Substitutions in a minibinder against a PDDEXK-like domain protein

The target was the putative exodeoxyribonuclease 8 PDDEXK-like domain-containing protein from Spirosomataceae.

Target sequence: MNIVPFLSDTQYRQLPRIANSDLSEFRDHLFGLKSFKPEKAFAFGSTLHELILEPKKQTVIPEDMDADLLNILKEKVLKNRFCSWLRQFARKESVCLFTNPATGLPCKSKLDLVYKKSLVVDLKTTSQRTYAAFVKSCHTYDYDRQAAYYLDGVGGKRFVFVGIQKIHPYDLFIYEPSREFIAEGRNKYECLLEAWQEVGFTPSSWQRTESKQPFLQAA

Starting binder sequence: SNEQDKATLAKIIEELKDEGNFDPETAEKLISADDALDAIYRLLTANDPVQALKDVLKDYNGQ

A model of the two together, with the target as the first chain:
Amino acid sequence: MNIVPFLSDTQYRQLPRIANSDLSEFRDHLFGLKSFKPEKAFAFGSTLHELILEPKKQTVIPEDMDADLLNILKEKVLKNRFCSWLRQFARKESVCLFTNPATGLPCKSKLDLVYKKSLVVDLKTTSQRTYAAFVKSCHTYDYDRQAAYYLDGVGGKRFVFVGIQKIHPYDLFIYEPSREFIAEGRNKYECLLEAWQEVGFTPSSWQRTESKQPFLQAA
Amino acid sequence: SNEQDKATLAKIIEELKDEGNFDPETAEKLISADDALDAIYRLLTANDPVQALKDVLKDYNGQ
Repeated sequence: MNIVPFLSDTQYRQLPRIANSDLSEFRDHLFGLKSFKPEKAFAFGSTLHELILEPKKQTVIPEDMDADLLNILKEKVLKNRFCSWLRQFARKESVCLFTNPATGLPCKSKLDLVYKKSLVVDLKTTSQRTYAAFVKSCHTYDYDRQAAYYLDGVGGKRFVFVGIQKIHPYDLFIYEPSREFIAEGRNKYECLLEAWQEVGFTPSSWQRTESKQPFLQAA
Repeated sequence: SNEQDKATLAKIIEELKDEGNFDPETAEKLISADDALDAIYRLLTANDPVQALKDVLKDYNGQ
């Protein structure tokens, strides 16, 4: 397992290693499903992550994005004791390269916050109105697979979701899922990796890389 | 390491000293290195961190 000190989002996505999102694309391919990704919601979340996790970077806020809302949410996160502590002491935007032990397949993850390889924290923007609704939404999506994949890739002990409520009162929903939640997620990604080993797949984000960057080919 | 987590915990407990009636050095000593990360999480996520400290001390020491 290696943590890579810096990659752009494009460089990360192009690495010929399996990310959790590539498992979603693979599953959709296997079942003939068409994936819908709301681009504006992903852009909003990505912009907020950059504002929180990379404060020295000059973040360009798109003109059609609510900058006042972004600032409100950023300030709520930065005032929270748990998030403030993580921002001070955790690694931010860590790229983790690892090998799945059961299949030998090359894997990658990009982790929002990692404290000493023991605590993994993921920031989620959410439209859920209550803590209970946020927790239920974590069970509805494949957040169990994401949690297990990230946690196992870094060899961590604990995983926590921080739901950043996009609607008033802009609460933070801090949720540590159970061991059973993580175990179910682990079963999901192990099954997908086993199927990937058998049939193979090339995610849309992977690009053929010429030998312009030999160190990336060795990874 | 667990010992680095205990050092972090000690700092968090010290920052609470003006919010409650307890000796921060004694409170920290009652939390083992193996429990330190859990204690950090509970103290930093609680609405009332002094009450959370009392709760973790009770849970870890049977008090």

All structures and outcomes described here were predicted by computation, and none was measured.

Mutant 1. With S1Q and T45Y, predicted affinity was far lower than for the starting design, the first baseline. Binder Thr45, in helix 3, had rested against target Phe82 and Ile174, while binder Ser1 only grazed target Lys116. The mutant could not be placed reliably. Tyrosine may have been too large for that hydrophobic spot, although its effect was not isolated.

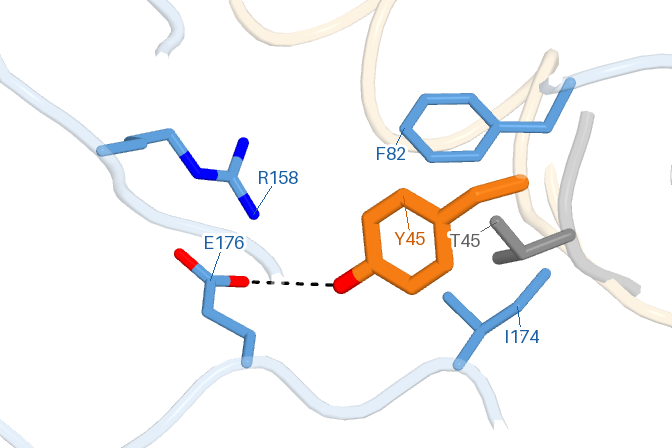
T45Y near target Phe82, Arg158, Ile174 and Glu176, with the old side chain gray, the new one orange and target residues blue. In every panel, a dashed line is a polar contact in that particular model; only those that persist from model to model count as bonds in the text.

Mutant 2. T8Y, I40M and L44A came out far behind in the prediction, leaving the binder's position uncertain. All three original residues had touched target Trp85, and binder Leu44 also met target Arg81 and Phe82. Enlarging one side chain, reshaping another and shortening the third probably spoiled the fit against this target helix.

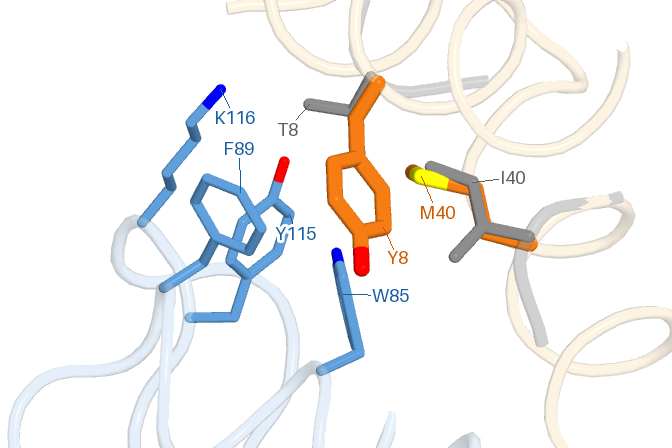
T8Y and I40M, laid onto the baseline's pose, near target Trp85, Phe89, Tyr115 and Lys116.

Mutant 3. The pair T26V and L37F was predicted to bind worse. Binder Thr26, in helix 2, had no lasting target contact, whereas Leu37, in helix 3, lay against target Tyr115 and Leu119. A rigid ring may have fitted there less well, but no dependable complex emerged to confirm this.

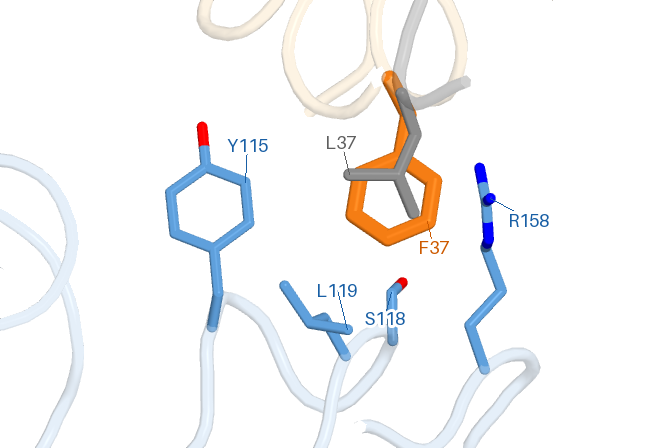
L37F beside target Tyr115, Ser118, Leu119 and Arg158.

Mutant 4. Combining L37F with L44F decreased predicted affinity and gave no trustworthy arrangement. One binder leucine had met target Tyr115 and Leu119, the other target Arg81, Phe82 and Trp85. Both replacements remained hydrophobic, which suggested that size and shape mattered too.

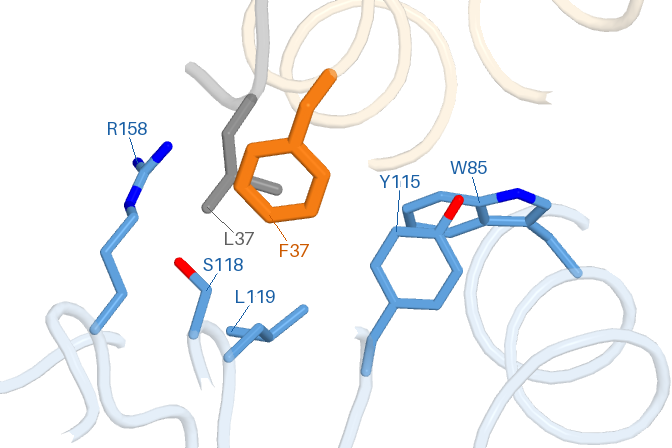
L37F among target Trp85, Tyr115, Ser118, Leu119 and Arg158.

Mutant 5. S1G, L37E and Y41F came out ahead in the prediction and became the baseline. Binder Glu37 stayed against target Tyr115 but traded contact with Leu119 for a hydrogen bond to Ser118, which a leucine side chain cannot make. In helix 3, binder Phe41 kept target Phe82, Arg158 and Val160 as partners and exchanged Ile174 for Glu176. The backbone of binder Gly1 hydrogen-bonded to target Lys116. In helix 1, binder Gln4 moved from target Lys116 to Phe89, and binder Thr8 left target Trp85. No single substitution could be credited from this comparison.

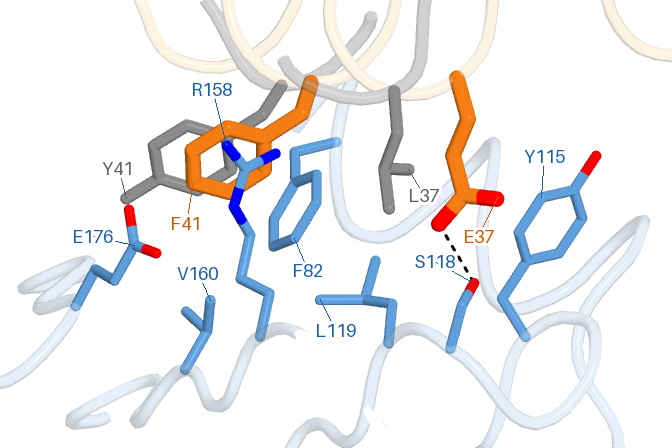
Y41F and L37E with target Phe82, Tyr115, Ser118, Arg158, Val160 and Glu176.

Mutant 6. D5L with T45F was expected to reduce affinity greatly. Binder Asp5, in helix 1, had formed a hydrogen bond to target Tyr115 and a salt bridge to Lys116, neither available to leucine. Binder position 45 again received a large ring where threonine had met target Phe82 and Ile174. Either change could explain why the binding mode became uncertain.

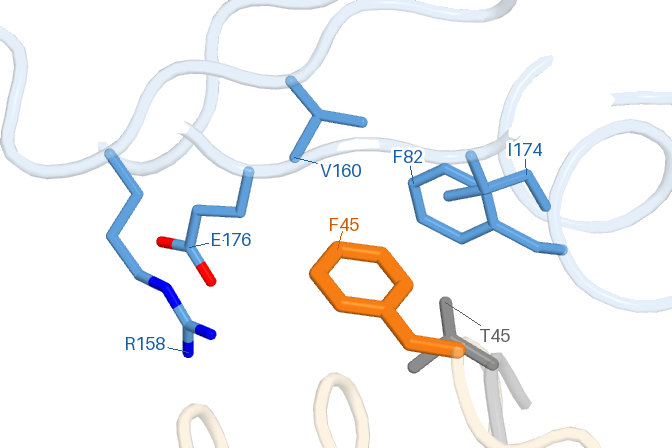
T45F near target Phe82, Arg158, Val160, Ile174 and Glu176.

Mutant 7. After D5F, I12Q and F41D, predicted affinity decreased sharply, and no convincing complex formed. Binder Ile12 had only brushed target Arg81. Likelier causes were the loss of binder Asp5's polar bonds and the replacement of its Phe41 ring with a charge, facing hydrophobic Phe82 and Val160 and acidic Glu176 on the target.

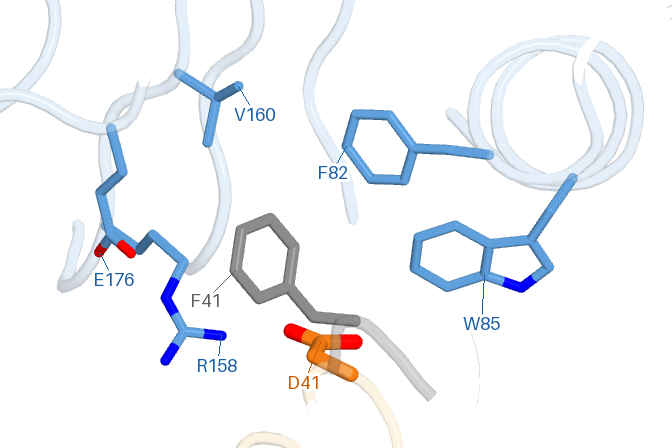
F41D, laid onto the baseline's pose, near target Phe82, Trp85, Arg158, Val160 and Glu176.

Mutant 8. With D5E and A46S, predicted affinity increased, and both were carried forward. Binder Glu5 kept the hydrogen bond to target Tyr115 and the salt bridge to Lys116, and its longer side chain now also leaned on that tyrosine. Binder Gln4 gained a hydrogen bond to target Tyr115, while binder Gly1 lost its bond to target Lys116. Binder loop position 46 made no lasting contact before or after, so D5E was the likelier contributor, though it was not tested alone.

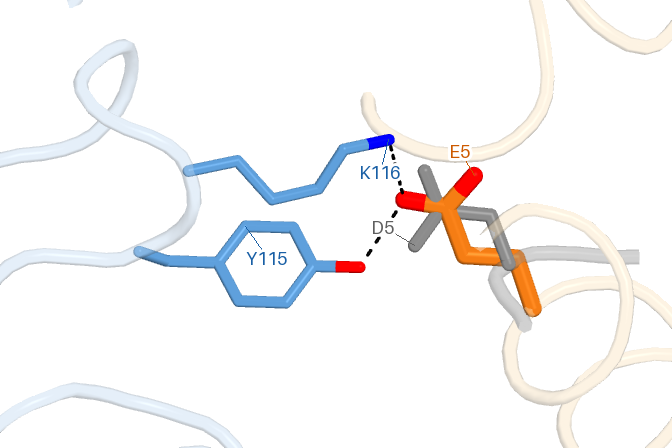
D5E beside target Tyr115 and Lys116.

Mutant 9. A7E, K11E and G62N came out far behind the new baseline in the prediction. None of these positions, in binder helices 1 and 4, steadily touched the target in either form, and binder Thr8 even regained target Trp85. The contacts did not explain the loss.

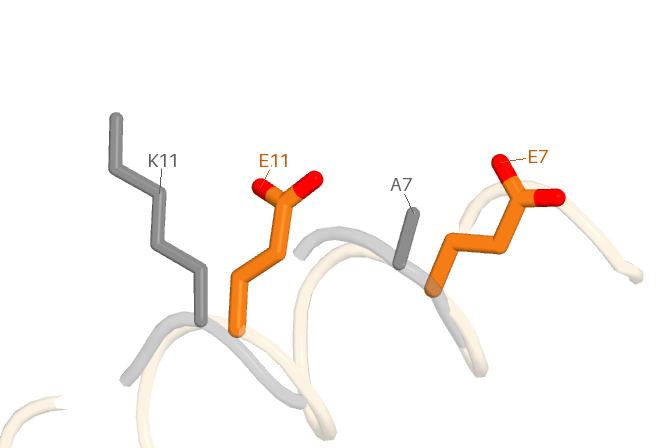
A7E and K11E, with no target residue close enough to draw.

Mutant 10. K6M and F41Y left predicted affinity about the same, so the baseline stood. Binder position 6 stayed off the interface. Binder Tyr41 kept all of phenylalanine's partners and added a hydrogen bond to target Glu176, suggesting that the ring mattered more than the hydroxyl.

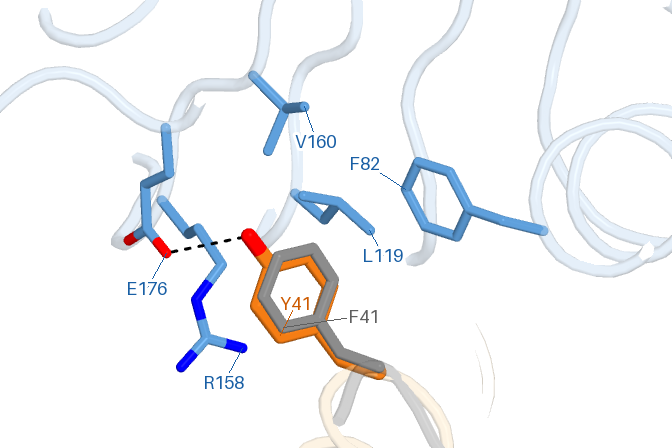
F41Y among target Phe82, Leu119, Arg158, Val160 and Glu176.

Mutant 11. The design carrying I13Y and K58E was predicted to bind better and became the baseline. Neither position, in binder helices 1 and 4 respectively, held a target contact before or after, so the contacts offered no reason for the gain.

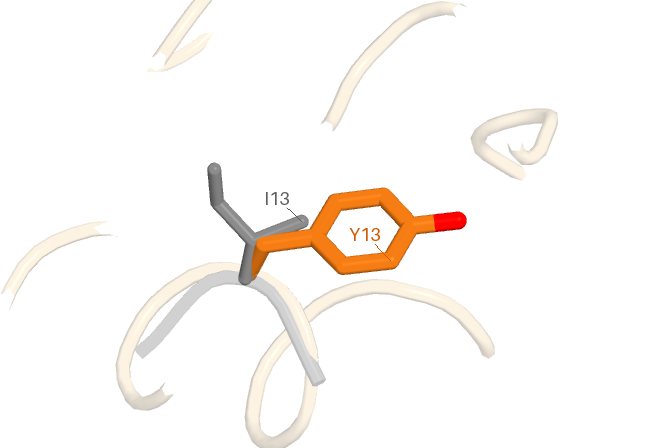
I13Y, with no target residue close enough to draw.

Mutant 12. For A36T and K54V, predicted affinity was far lower. These sites in binder helices 3 and 4 had no persistent target partners in either design, leaving the drop unexplained by contacts. Both new residues were beta-branched and might have strained their helices.

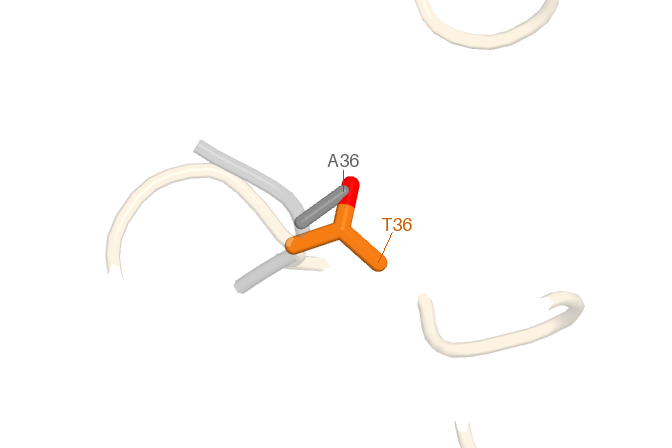
A36T, with no target residue near enough to show.

Mutant 13. Q4M, I40V and F41Q were expected to reduce affinity greatly, and the binder could not be positioned with confidence. Methionine could not reproduce binder Gln4's hydrogen bond to target Tyr115, and valine offered target Trp85 less surface. Glutamine replaced the ring facing target Phe82 and Val160 with a polar group. Any of these may have contributed.

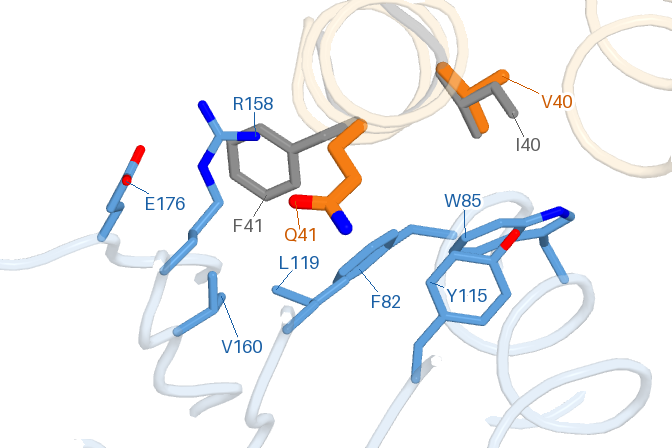
F41Q and I40V, laid onto the baseline's pose, near target Phe82, Trp85, Arg158 and Val160.

Mutant 14. The combination E5K, E37Q and D38R was predicted to bind far worse, with no reliable placement. In the baseline, binder Glu5 and Glu37 both formed salt bridges with target Lys116, and binder Asp38 paired with target Arg158. Neutralizing one acid and reversing the charge of the others probably turned attraction into repulsion.

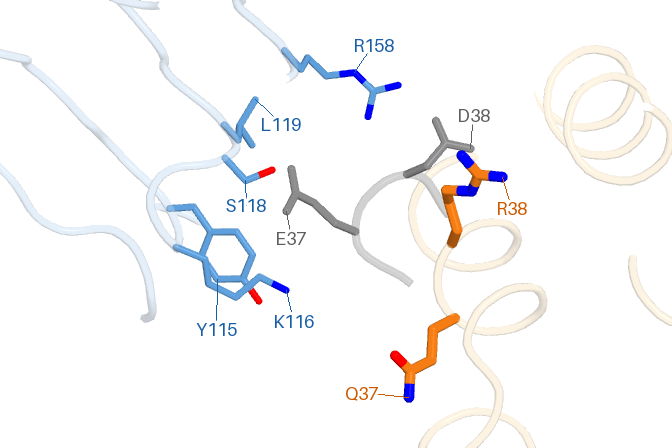
E37Q and D38R, laid onto the baseline's pose, near target Tyr115, Lys116, Ser118 and Arg158.

Mutant 15. With L43D and L44I, predicted affinity decreased steeply, and the complex was poorly defined. Binder Leu43 had only skimmed target Arg81, while binder Leu44 sat against target Arg81, Phe82 and Trp85. Aspartate may have destabilized helix 3, and isoleucine's different branching may have disturbed the fit.

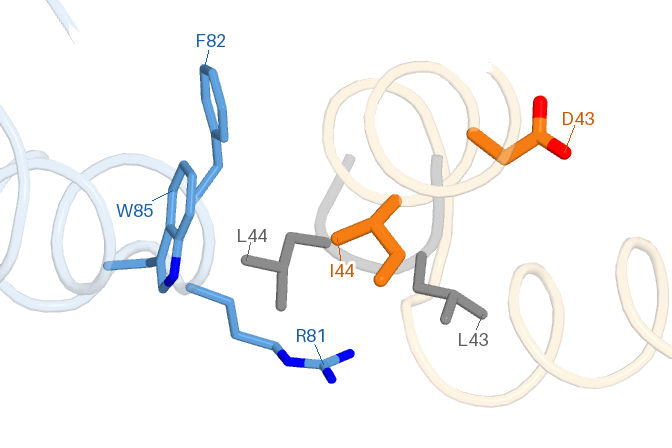
L44I and L43D, laid onto the baseline's pose, beside target Arg81, Phe82 and Trp85.

Mutant 16. Q4V and I40L came out far behind in the prediction. Binder Val4 kept target Phe89 and reached Trp85 but lacked the hydrogen bond to Tyr115. Binder Leu40 still met target Trp85, and binder Gly1 regained its bond to target Lys116. However, binder Phe41 shifted from target Phe82 and Val160 to Trp85 and Tyr115, and binder Glu37 no longer leaned on that tyrosine. The new contacts apparently did not compensate for those displaced.

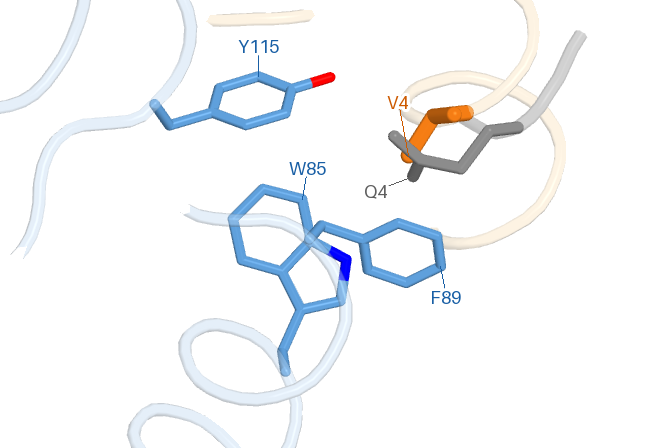
Q4V beside target Trp85, Phe89 and Tyr115.

Mutant 17. For E37I with L44A, predicted affinity was much lower, and no credible arrangement emerged. Isoleucine could not make binder Glu37's polar bonds to target Lys116 and Ser118. As in mutant 2, alanine was probably too short to cover target Arg81, Phe82 and Trp85.

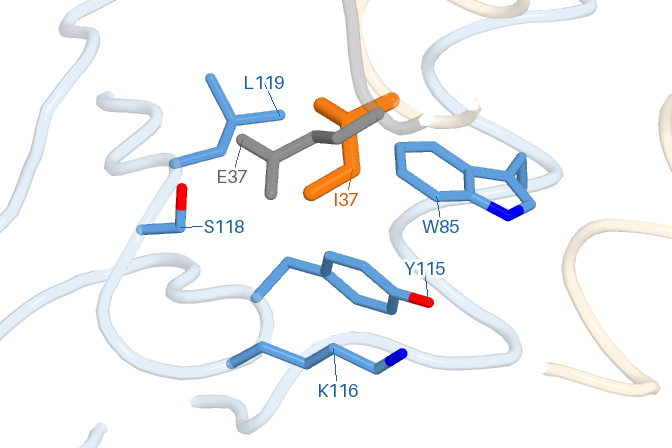
E37I among target Trp85, Tyr115, Lys116, Ser118 and Leu119.

Mutant 18. The mutant with E37L and F41Y was predicted to bind worse. Binder Leu37 touched target Trp85, Tyr115 and Leu119 but gave up the bonds to Lys116 and Ser118. Binder Tyr41 kept target Phe82 and Val160, exchanging Arg158 and Glu176 for Ile174. Target Arg81 gained a backbone hydrogen bond with binder Leu43 and lost its salt bridge to binder Glu15. Since F41Y had appeared tolerated in mutant 10, losing binder Glu37 was the more plausible cause.

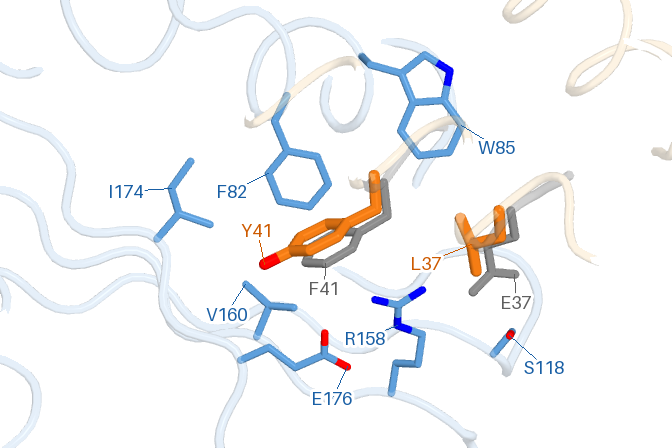
F41Y and E37L with target Phe82, Trp85, Ser118, Arg158, Val160 and Ile174.

The best design overall was mutant 11, which carried S1G, D5E, I13Y, L37E, Y41F, A46S and K58E. Its interface was modelled with confidence, and its predicted affinity was far higher than that of the starting design.

Final binder sequence: GNEQEKATLAKIYEELKDEGNFDPETAEKLISADDAEDAIFRLLTSNDPVQALKDVLEDYNGQ

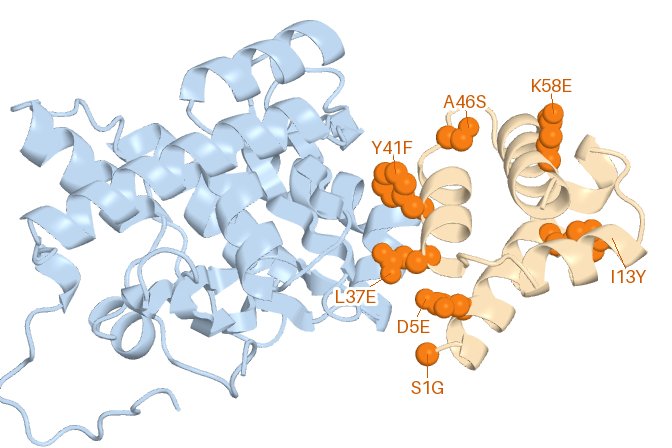
The final complex, with the target pale blue, the binder pale orange and side chains that differ from the start as orange spheres.

For this target, the predictions favored a hydrophobic center on binder helix 3. Binder Ile40 and Leu44 covered target Trp85, a phenylalanine or tyrosine ring at binder position 41 met target Phe82 and Val160, and the binder's compact Thr45 fitted beside target Phe82 and Ile174. Around this center they favored acids facing the target's basic residues: binder Glu5 and Glu37 for target Lys116, binder Asp38 for target Arg158, and binder Glu15 for target Arg81. Hydrogen bonds from binder Gln4 and Glu5 to target Tyr115, and from binder Glu37 to target Ser118, completed the interface.

The predictions disfavored binders with large rings at 37 or 45, a nonaromatic polar residue at 41, replacements at 4, 40 or 44, or loss of the acids at 5, 37 and 38. These preferences were inferred from substitutions made in combination. Changes away from the interface also moved predicted affinity in both directions, so such positions could not be assumed neutral.